A tyrosine on the face of a helix, flanked by nonpolar side chains and close to a histidine-bearing loop, marks this site on a dinitrogenase iron-molybdenum cofactor biosynthesis protein from the Asgard group. The binder is a 119-residue nanobody. All structures and binding outcomes here are computed predictions, with no measured affinities behind them.

Target sequence: MKIAFPTTSANGLDATIYEHFGRARTFVIVDTKSNEVQNVDNTSEHFGGKQAPPFFLKGLGVTTLICKGLGRKAIVYFEQIGIDVYLTQNNSVKDALSAYKEDKLTLATERDSCKEGRHH

Starting nanobody: QVQLQESGGGLVQSGGSLRLSCAASRNILDLATVGWYRQAPGNQRELVASILGVERINYVDSVKGRFTISRDIAENTVYLQMNSLNPEDTAVYYCKGEYFDEDDIEEYWGKGTQVTVSS

Co-folded model of the target and the binder:
């Protein structure tokens, strides 16, 4: 599977995770089957006929997003297009990837998006 | 930032057809979702049809087989073809666009166009 991280720089596993998914300058893409690490420039900006950021990632074959935060509508939207979202407090891709592999990250789900008929 | 303008509403006899248009001020491929909603007096606004991304189309059950949502990329326009209209379809029809900004999705609505189906 392919895991995306919004990053401040094209620095692979050493990259810092950027706070804001939609405006990250780069993404780091990790393929868990091959262990390949790619730096990808974010060409999904809303100007100039580019794809919306979720479909930009979908087009790269991404199935998992690891980020610091997302709004509720964005989390639901990612679920609809088949991308799981995990939230991290780690600052580097390396640390967040390790935490993900150890099941230490929080899946952004109905609990994080104020589930139907439930209150937080 | 995004402006949506509906047109094509009007009065039509039961069994008739109308085509609604929604002209967008942005490339509609930049929008995460585009769709049509309707609101009859005294009711809540309800989904009629939507396109998620580039390919996933959804309809509310009451319009399946009668309504078709489509888009023209070159004209930057979303359409709703409405066939076999009945009085229960009478409503104001709104175009909705969803745009991803920073960390969440922002919604934009048109002003609406009246569709009135007479028996």
């Amino acid at each position: 599977m392919k895991i995306a991280f919004p990053t401040t720089s094209a620095n692979g596993l050493d990259a810092t995770i950027y706070e804001h998914f939609g405006r990250a300058r780069t993404f780091v893409i990790v393929d868990t089957k091959s262990n390949e690490v790619q730096n990808v420039d974010n060409t999904s900006e809303h100007f100039g006929g580019k794809q919306a950021p979720p479909f930009f990632l979908k087009g790269l074959g991404v199935t998992t997003l690891i980020c610091k935060g997302l709004g509720r509508k964005a989390i639901v939207y990612f679920e609809q297009i088949g991308i799981d979202v995990y939230l991290t407090q780690n600052n580097s891709v390396k640390d967040a990837l390790s935490a993900y592999k150890e099941d230490k990250l929080t899946l952004a789900t109905e609990r994080d998006s104020c589930k139907e008929g439930r209150h937080h | 930032q995004v402006q949506l303008q509906e047109s094509g509403g009007g009065l039509v006899q039961s069994g008739g057809s109308l085509r609604l248009s929604c002209a967008a001020s942005r490339n509609i491929l930049d929008l995460a979702t585009v769709g049509w909603y309707r609101q009859a007096p005294g009711n809540q606004r309800e989904l009629v049809a939507s396109i998620l991304g580039v390919e996933r189309i959804n309809y509310v059950d009451s319009v399946k087989g009668r309504f078709t949502i489509s888009r023209d990329i070159a004209e930057n326009t979303v359409y709703l073809q409405m066939n076999s209209l009945n009085p229960e379809d009478t409503a104001v029809y709104y175009c909705k666009g969803e745009y991803f900004d920073e960390d969440d999705i922002e919604e934009y609505w048109g002003k609406g166009t009246q569709v009135t189906v007479s028996s």

Residues are numbered sequentially along each chain, without an antibody numbering scheme. At the start, the binder's CDR1 and CDR2 meet target Tyr77 and Gln80, while CDR3 stretches from target His20 to the helix bearing Lys73, Ala74 and Tyr77. Each variant changes the binder and is compared with the template, the best design so far.

What does D101E do in CDR3?

Result: Predicted affinity is about the same, and the template stays. Binder Asp101 has no stable contact, and the longer glutamate only grazes target Gly22. Binder Val54 gains contact with target Gln51, to no evident benefit.

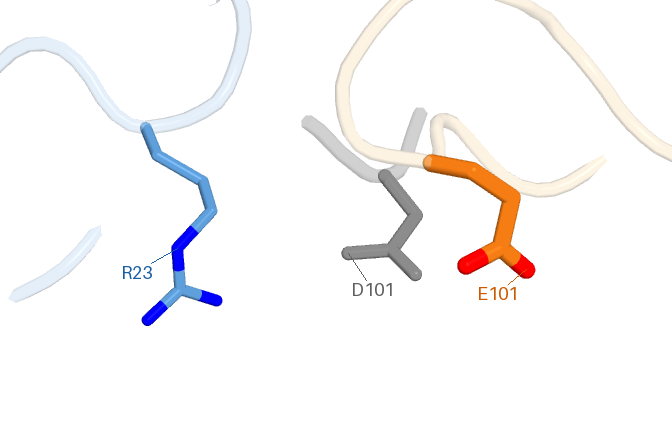
D101E near target Arg23, with the old side chain gray, the new one orange and the target blue. In every panel, a dashed line is a polar contact in that particular model; only those that persist from model to model count as bonds in the text.

How does F100M fare, also in CDR3?

Result: Predicted affinity is higher, and this becomes the template. Binder Phe100 lies against target Phe21, Gly22, Pro53, Pro54, Ala74 and Phe78. Methionine keeps Pro54 and Ala74 and adds a backbone hydrogen bond to target His46, while binder Asp104 settles against target Lys73. A flexible nonpolar chain may fit this hollow more comfortably than a rigid ring, even though it touches less.

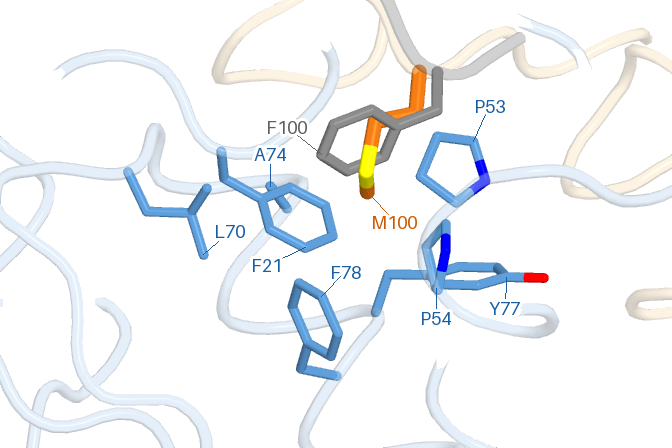
F100M among target Phe21, Pro54, Ala74 and Phe78.

What follows from D104I in CDR3?

Result: Predicted affinity is much lower, with no reliable model of the complex. Binder Asp104 rests against target Gly71 and Lys73 and hydrogen-bonds to the backbone of Lys73 and Ala74. Aspartate is well suited to capping the exposed amides at the start of a helix, a role isoleucine probably cannot fill.

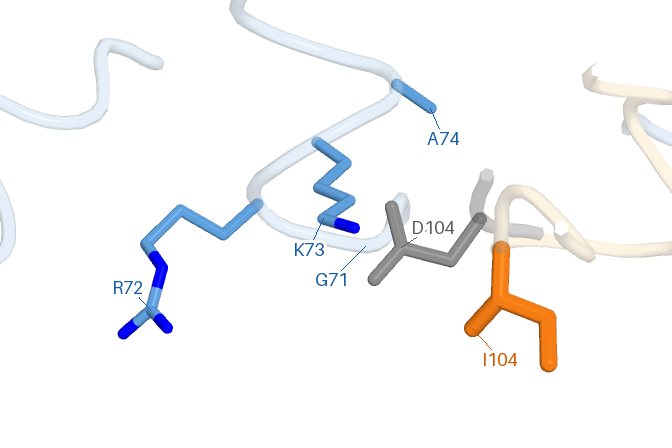
D104I beside target Gly71, Arg72, Lys73 and Ala74.

What about G53Y/M100S/D103Y, spanning CDR2 and CDR3?

Result: This gives far lower predicted affinity and no dependable pose. In the template, binder Gly53 brushes target Phe55 and Tyr77, Met100 touches target Pro54 and Ala74, and Asp103 hydrogen-bonds to target His20 and the backbone of Phe21 and Gly71. The tyrosines may crowd the interface and serine may leave a gap, but their effects cannot be separated.

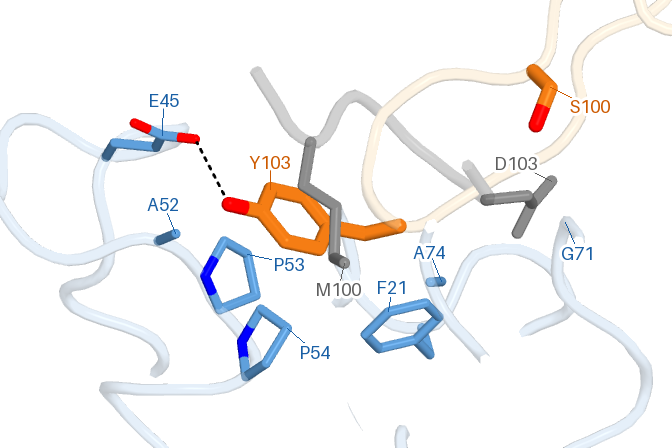
D103Y and M100S with target Phe21, Pro54, Gly71 and Ala74.

Does shortening a CDR3 acid with E107D matter?

Result: Predicted affinity is essentially unchanged, so the template keeps Glu107. Aspartate preserves the salt bridge to target Lys73, though it gives up glutamate's additional packing there. Either acid seems able to reach the flexible lysine.

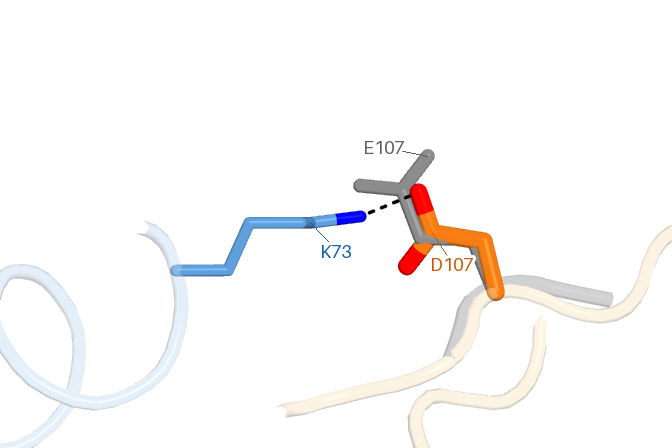
E107D opposite target Lys73.

How does L31H/L52N/D103Y, involving all three CDRs, compare?

Result: Predicted affinity is far lower, and the binder cannot be placed with confidence. Binder Leu31 only skims target Ala52, but Leu52 covers target Phe55 and Tyr77, an aromatic surface probably less suited to polar asparagine. Tyrosine again displaces the Asp103 side chain from target His20, making it a suspect, although it is never tested alone.

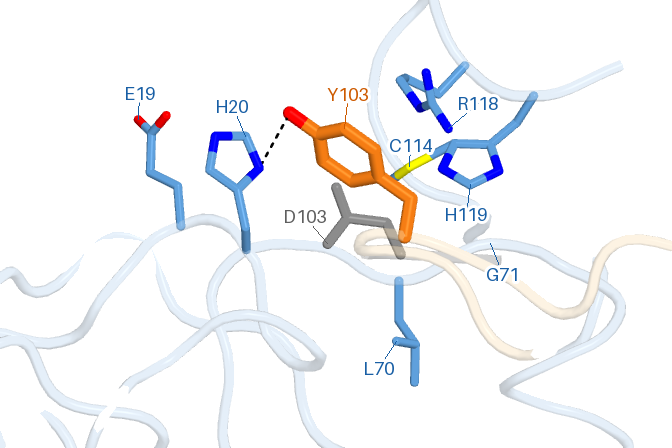
D103Y near target Glu19, His20, Leu70 and Gly71.

What happens with V54I/E98D/E107D, in CDR2 and CDR3?

Result: Predicted affinity is lower. Binder Ile54 lightly touches target Gln51 and Phe55, where valine has no lasting contact. Asp98 loses glutamate's faint contact with target Tyr77, and Asp107 still pairs with target Lys73. Since E107D alone is neutral, the other changes are likelier causes, though these small shifts explain little.

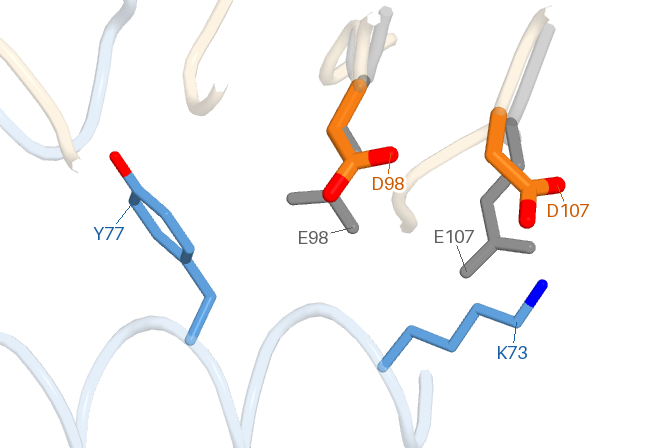
E107D and E98D with target Lys73 and Tyr77.

What is the effect of D103T alone in CDR3?

Result: The variant has lower predicted affinity. Threonine stays against target His20 and retains the backbone-to-backbone bond with Gly71, but loses aspartate's hydrogen bonds to His20 and the Phe21 backbone. Binder Asp104 also loses its packing against target Lys73, and a new backbone bond from binder Glu102 to Phe21 does not compensate. The carboxylate at 103 appears to help anchor the loop.

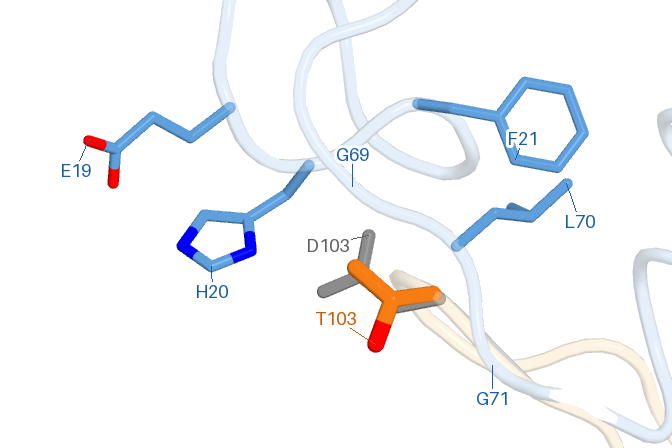
D103T beside target His20, Phe21 and Gly71.

Where does E102Y/D104G/I105L take CDR3?

Result: Predicted affinity is much lower, and no trustworthy complex emerges. In the template, binder Glu102 lies along target His20 and Arg23, Asp104 caps the target helix, and Ile105 covers target Lys73, Ala74 and Tyr77. Glycine cannot supply the cap, a plausible cause given D104I, but the other changes may contribute.

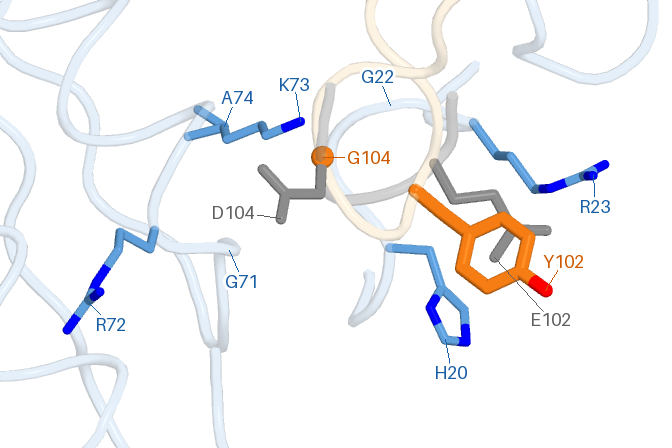
E102Y and D104G with target His20, Arg23, Lys73 and Ala74.

And T33S/E102V/I105L, in CDR1 and CDR3?

Result: Predicted affinity is much higher, making this the new template. The changed binder residues keep their partners: Ser33 grazes target Tyr77, Val102 lies against His20 and Arg23 and bonds backbone to backbone with Gly22, and Leu105 covers Lys73, Ala74 and Tyr77.

The differences lie elsewhere. Binder Ala32 gains target Pro54, binder Val54 gains target Phe55, and Asp104 adds a bond to the target Arg72 backbone. Binder Asp30 escapes the like charge of target Glu45, while binder Tyr99 leaves target His46. The whole nanobody may sit better, though no single change can take the credit.

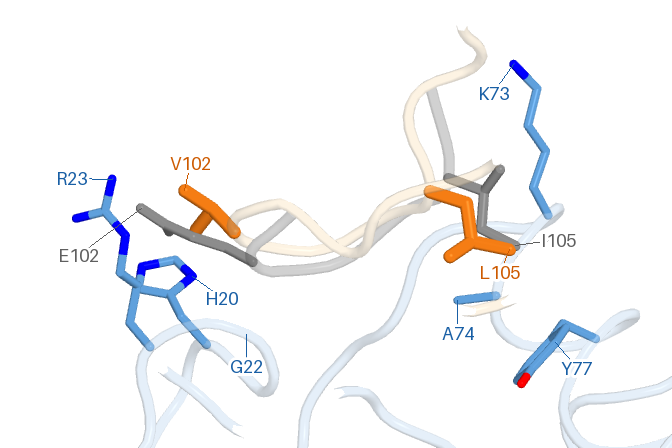
E102V and I105L against target His20, Arg23, Lys73 and Tyr77.

What does R26E/A32P/G53T do to CDR1 and CDR2?

Result: Predicted affinity is far lower. Binder Glu26 removes arginine's like-charge approach to target Lys50 but finds no partner. Pro32 still touches target Tyr77, yet loses Pro54 and alanine's backbone hydrogen bond to Tyr77, perhaps because proline has no amide hydrogen. Binder Thr53 presses against target Phe55, and Asp30 gains nearby contacts, but binder Val54 loses Phe55 and Arg56 loses its bond to the target Gln80 backbone.

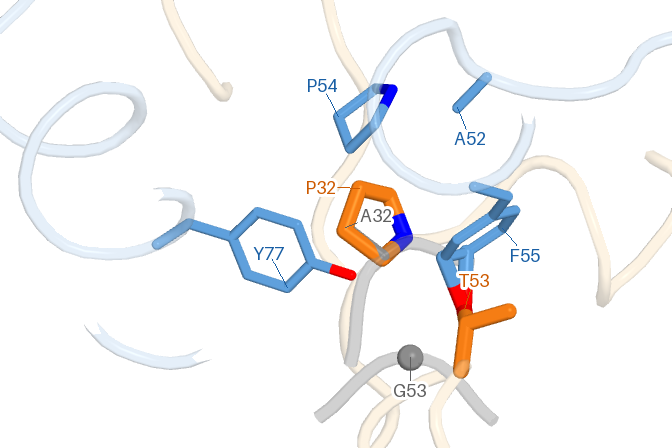
A32P and G53T near target Pro54, Phe55 and Tyr77.

How does L29V/D101Q/L105F turn out in CDR1 and CDR3?

Result: Much lower affinity is predicted. Binder position 29 trades glancing contacts with target Pro53 and Phe55 for Lys50 and Gln51, and Gln101 merely brushes target Gly22, as aspartate does. Phe105 keeps leucine's partners and reaches target Pro54, and binder Asp103 regains its bond to target Phe21, but binder Val54 loses Phe55. The ring may push the surfaces apart, though the contacts do not account for so large a drop.

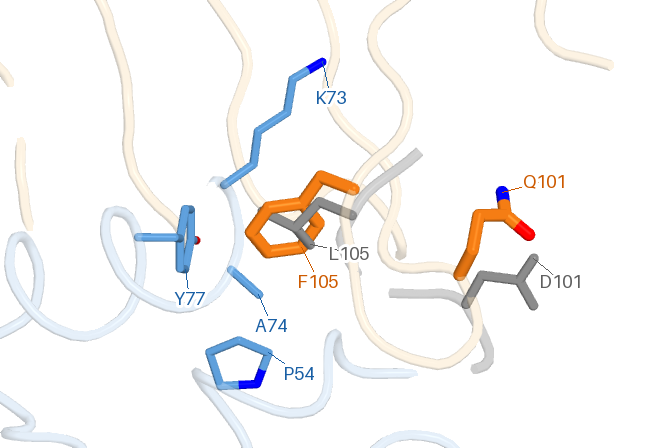
L105F and D101Q with target Pro54, Lys73, Ala74 and Tyr77.

What comes of L29Y/D30L/S33W, all in CDR1?

Result: Predicted affinity is much lower, without a credible docked structure. Leucine cannot reproduce the template's salt bridge from binder Asp30 to target Lys50. Large rings also replace binder Leu29 and Ser33, which lightly touch the target around Phe55 and Tyr77, so crowding is another possible cause.

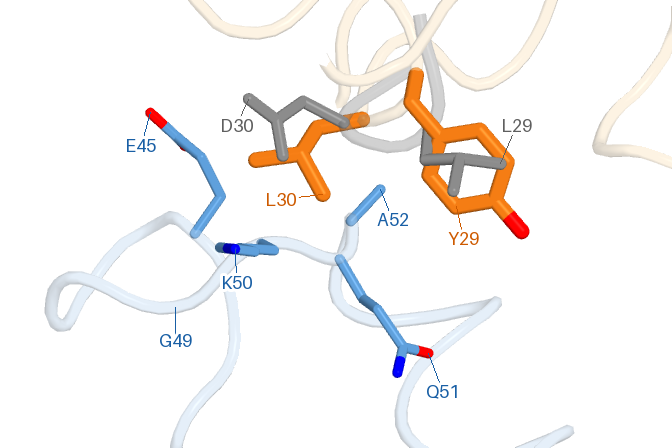
D30L and L29Y near target Glu45, Lys50 and Gln51.

What if A32Y is the only change to CDR1?

Result: Far lower predicted affinity follows. Tyrosine adds target Pro53 to alanine's contacts with Pro54 and Tyr77, but the backbone hydrogen bond to Tyr77 disappears. Binder Met100 also shifts from target Pro54 to Gly22. A small residue here probably lets the backbone approach closely and leaves room for Met100.

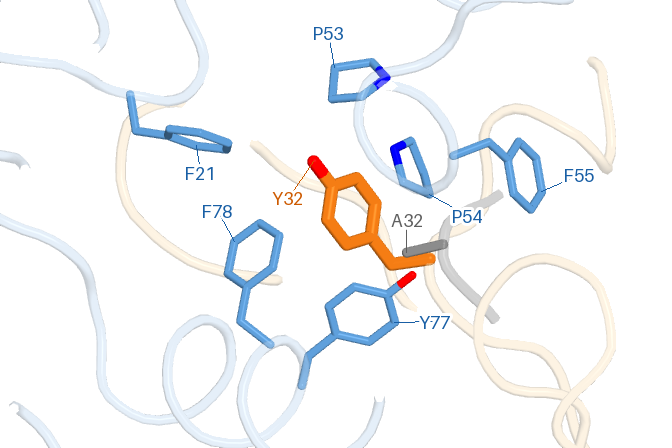
A32Y among target Pro53, Pro54, Phe55 and Tyr77.

How does R26A/L52E/M100P perform across the three CDRs?

Result: Predicted affinity is far lower, with no convincing binding pose. Removing binder Arg26 from near target Lys50 should ease repulsion. However, glutamate puts a charge where binder Leu52 meets target Tyr77 and Gln80, and proline constrains the loop where Met100 reaches target Phe21, Pro54 and Ala74. Either could be responsible.

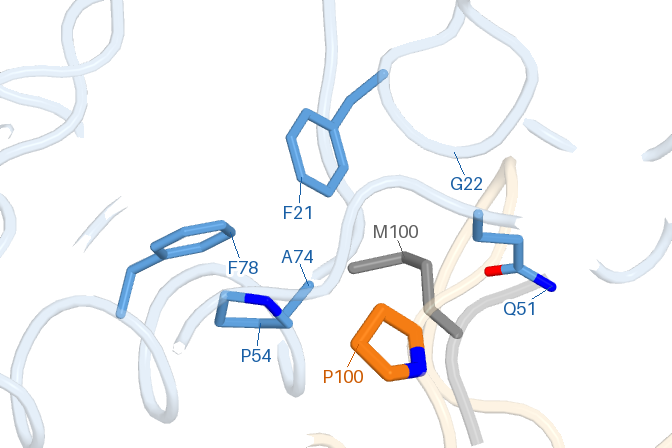
M100P facing target Phe21, Pro54, Ala74 and Phe78.

What does L29S/L52W/E107G bring to the same three loops?

Result: Here predicted affinity is much lower. Binder Ser29 keeps only a faint touch on target Phe55, and Trp52 meets target Tyr77 and Gln80 just as leucine does. Gly107 forfeits the salt bridge to target Lys73, and binder Met100 loses target Pro54. These losses likely matter, but their shares are unknown.

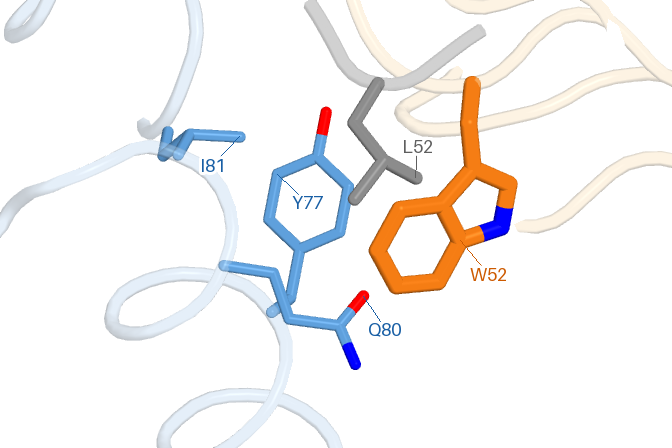
L52W against target Tyr77, Gln80 and Ile81.

What is the outcome of A32V/S33L/D104Q, in CDR1 and CDR3?

Result: Predicted affinity is far lower, and the complex cannot be modelled reliably. Valine and leucine add bulk where binder Ala32 and Ser33 approach target Tyr77. Glutamine, longer and uncharged, may miss the bonds from binder Asp104 to the backbone of target Arg72, Lys73 and Ala74. Both explanations fit earlier variants.

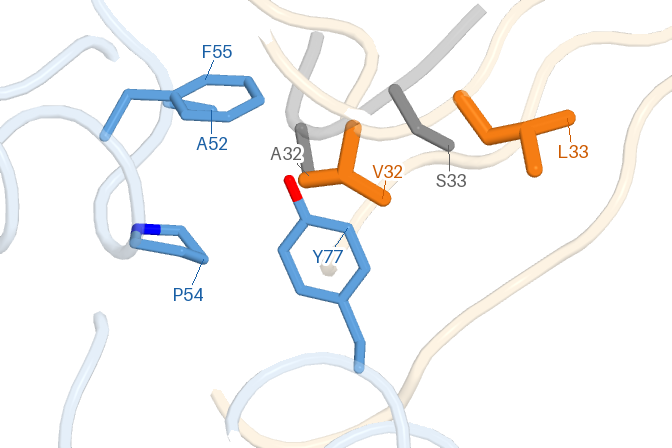
A32V and S33L near target Pro54, Phe55 and Tyr77.

The best design overall carries T33S/F100M/E102V/I105L, with a confidently modelled interface and much higher predicted affinity than the start.

Final nanobody: QVQLQESGGGLVQSGGSLRLSCAASRNILDLASVGWYRQAPGNQRELVASILGVERINYVDSVKGRFTISRDIAENTVYLQMNSLNPEDTAVYYCKGEYMDVDDLEEYWGKGTQVTVSS

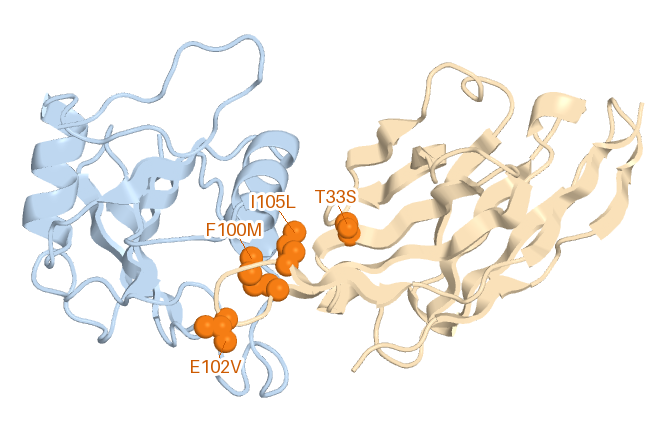
The final complex, with the target pale blue, the binder pale orange and the changed side chains as orange spheres.

What does this target want from a binder? The predictions favor a CDR3 anchored by Asp103 at target His20 and Asp104 at the start of the Lys73 helix, with either acid at 107 pairing with Lys73. They favor moderately sized nonpolar side chains around those anchors: Met100 by target Phe21, Pro54 and Ala74, and, as part of a combined change, Val102 by His20 and Arg23 and Leu105 along the helix.

Around target Tyr77, they favor a small binder Ala32 with its backbone free to hydrogen-bond, a small neighbor at 33, and Leu52. Binder Asp30, Val54 and Arg56 complete the modelled interface at target Lys50, Phe55 and Gln80. The predictions argue against replacing Asp103 or Asp104, enlarging Ala32, or adding aromatic bulk simply to touch more of the target.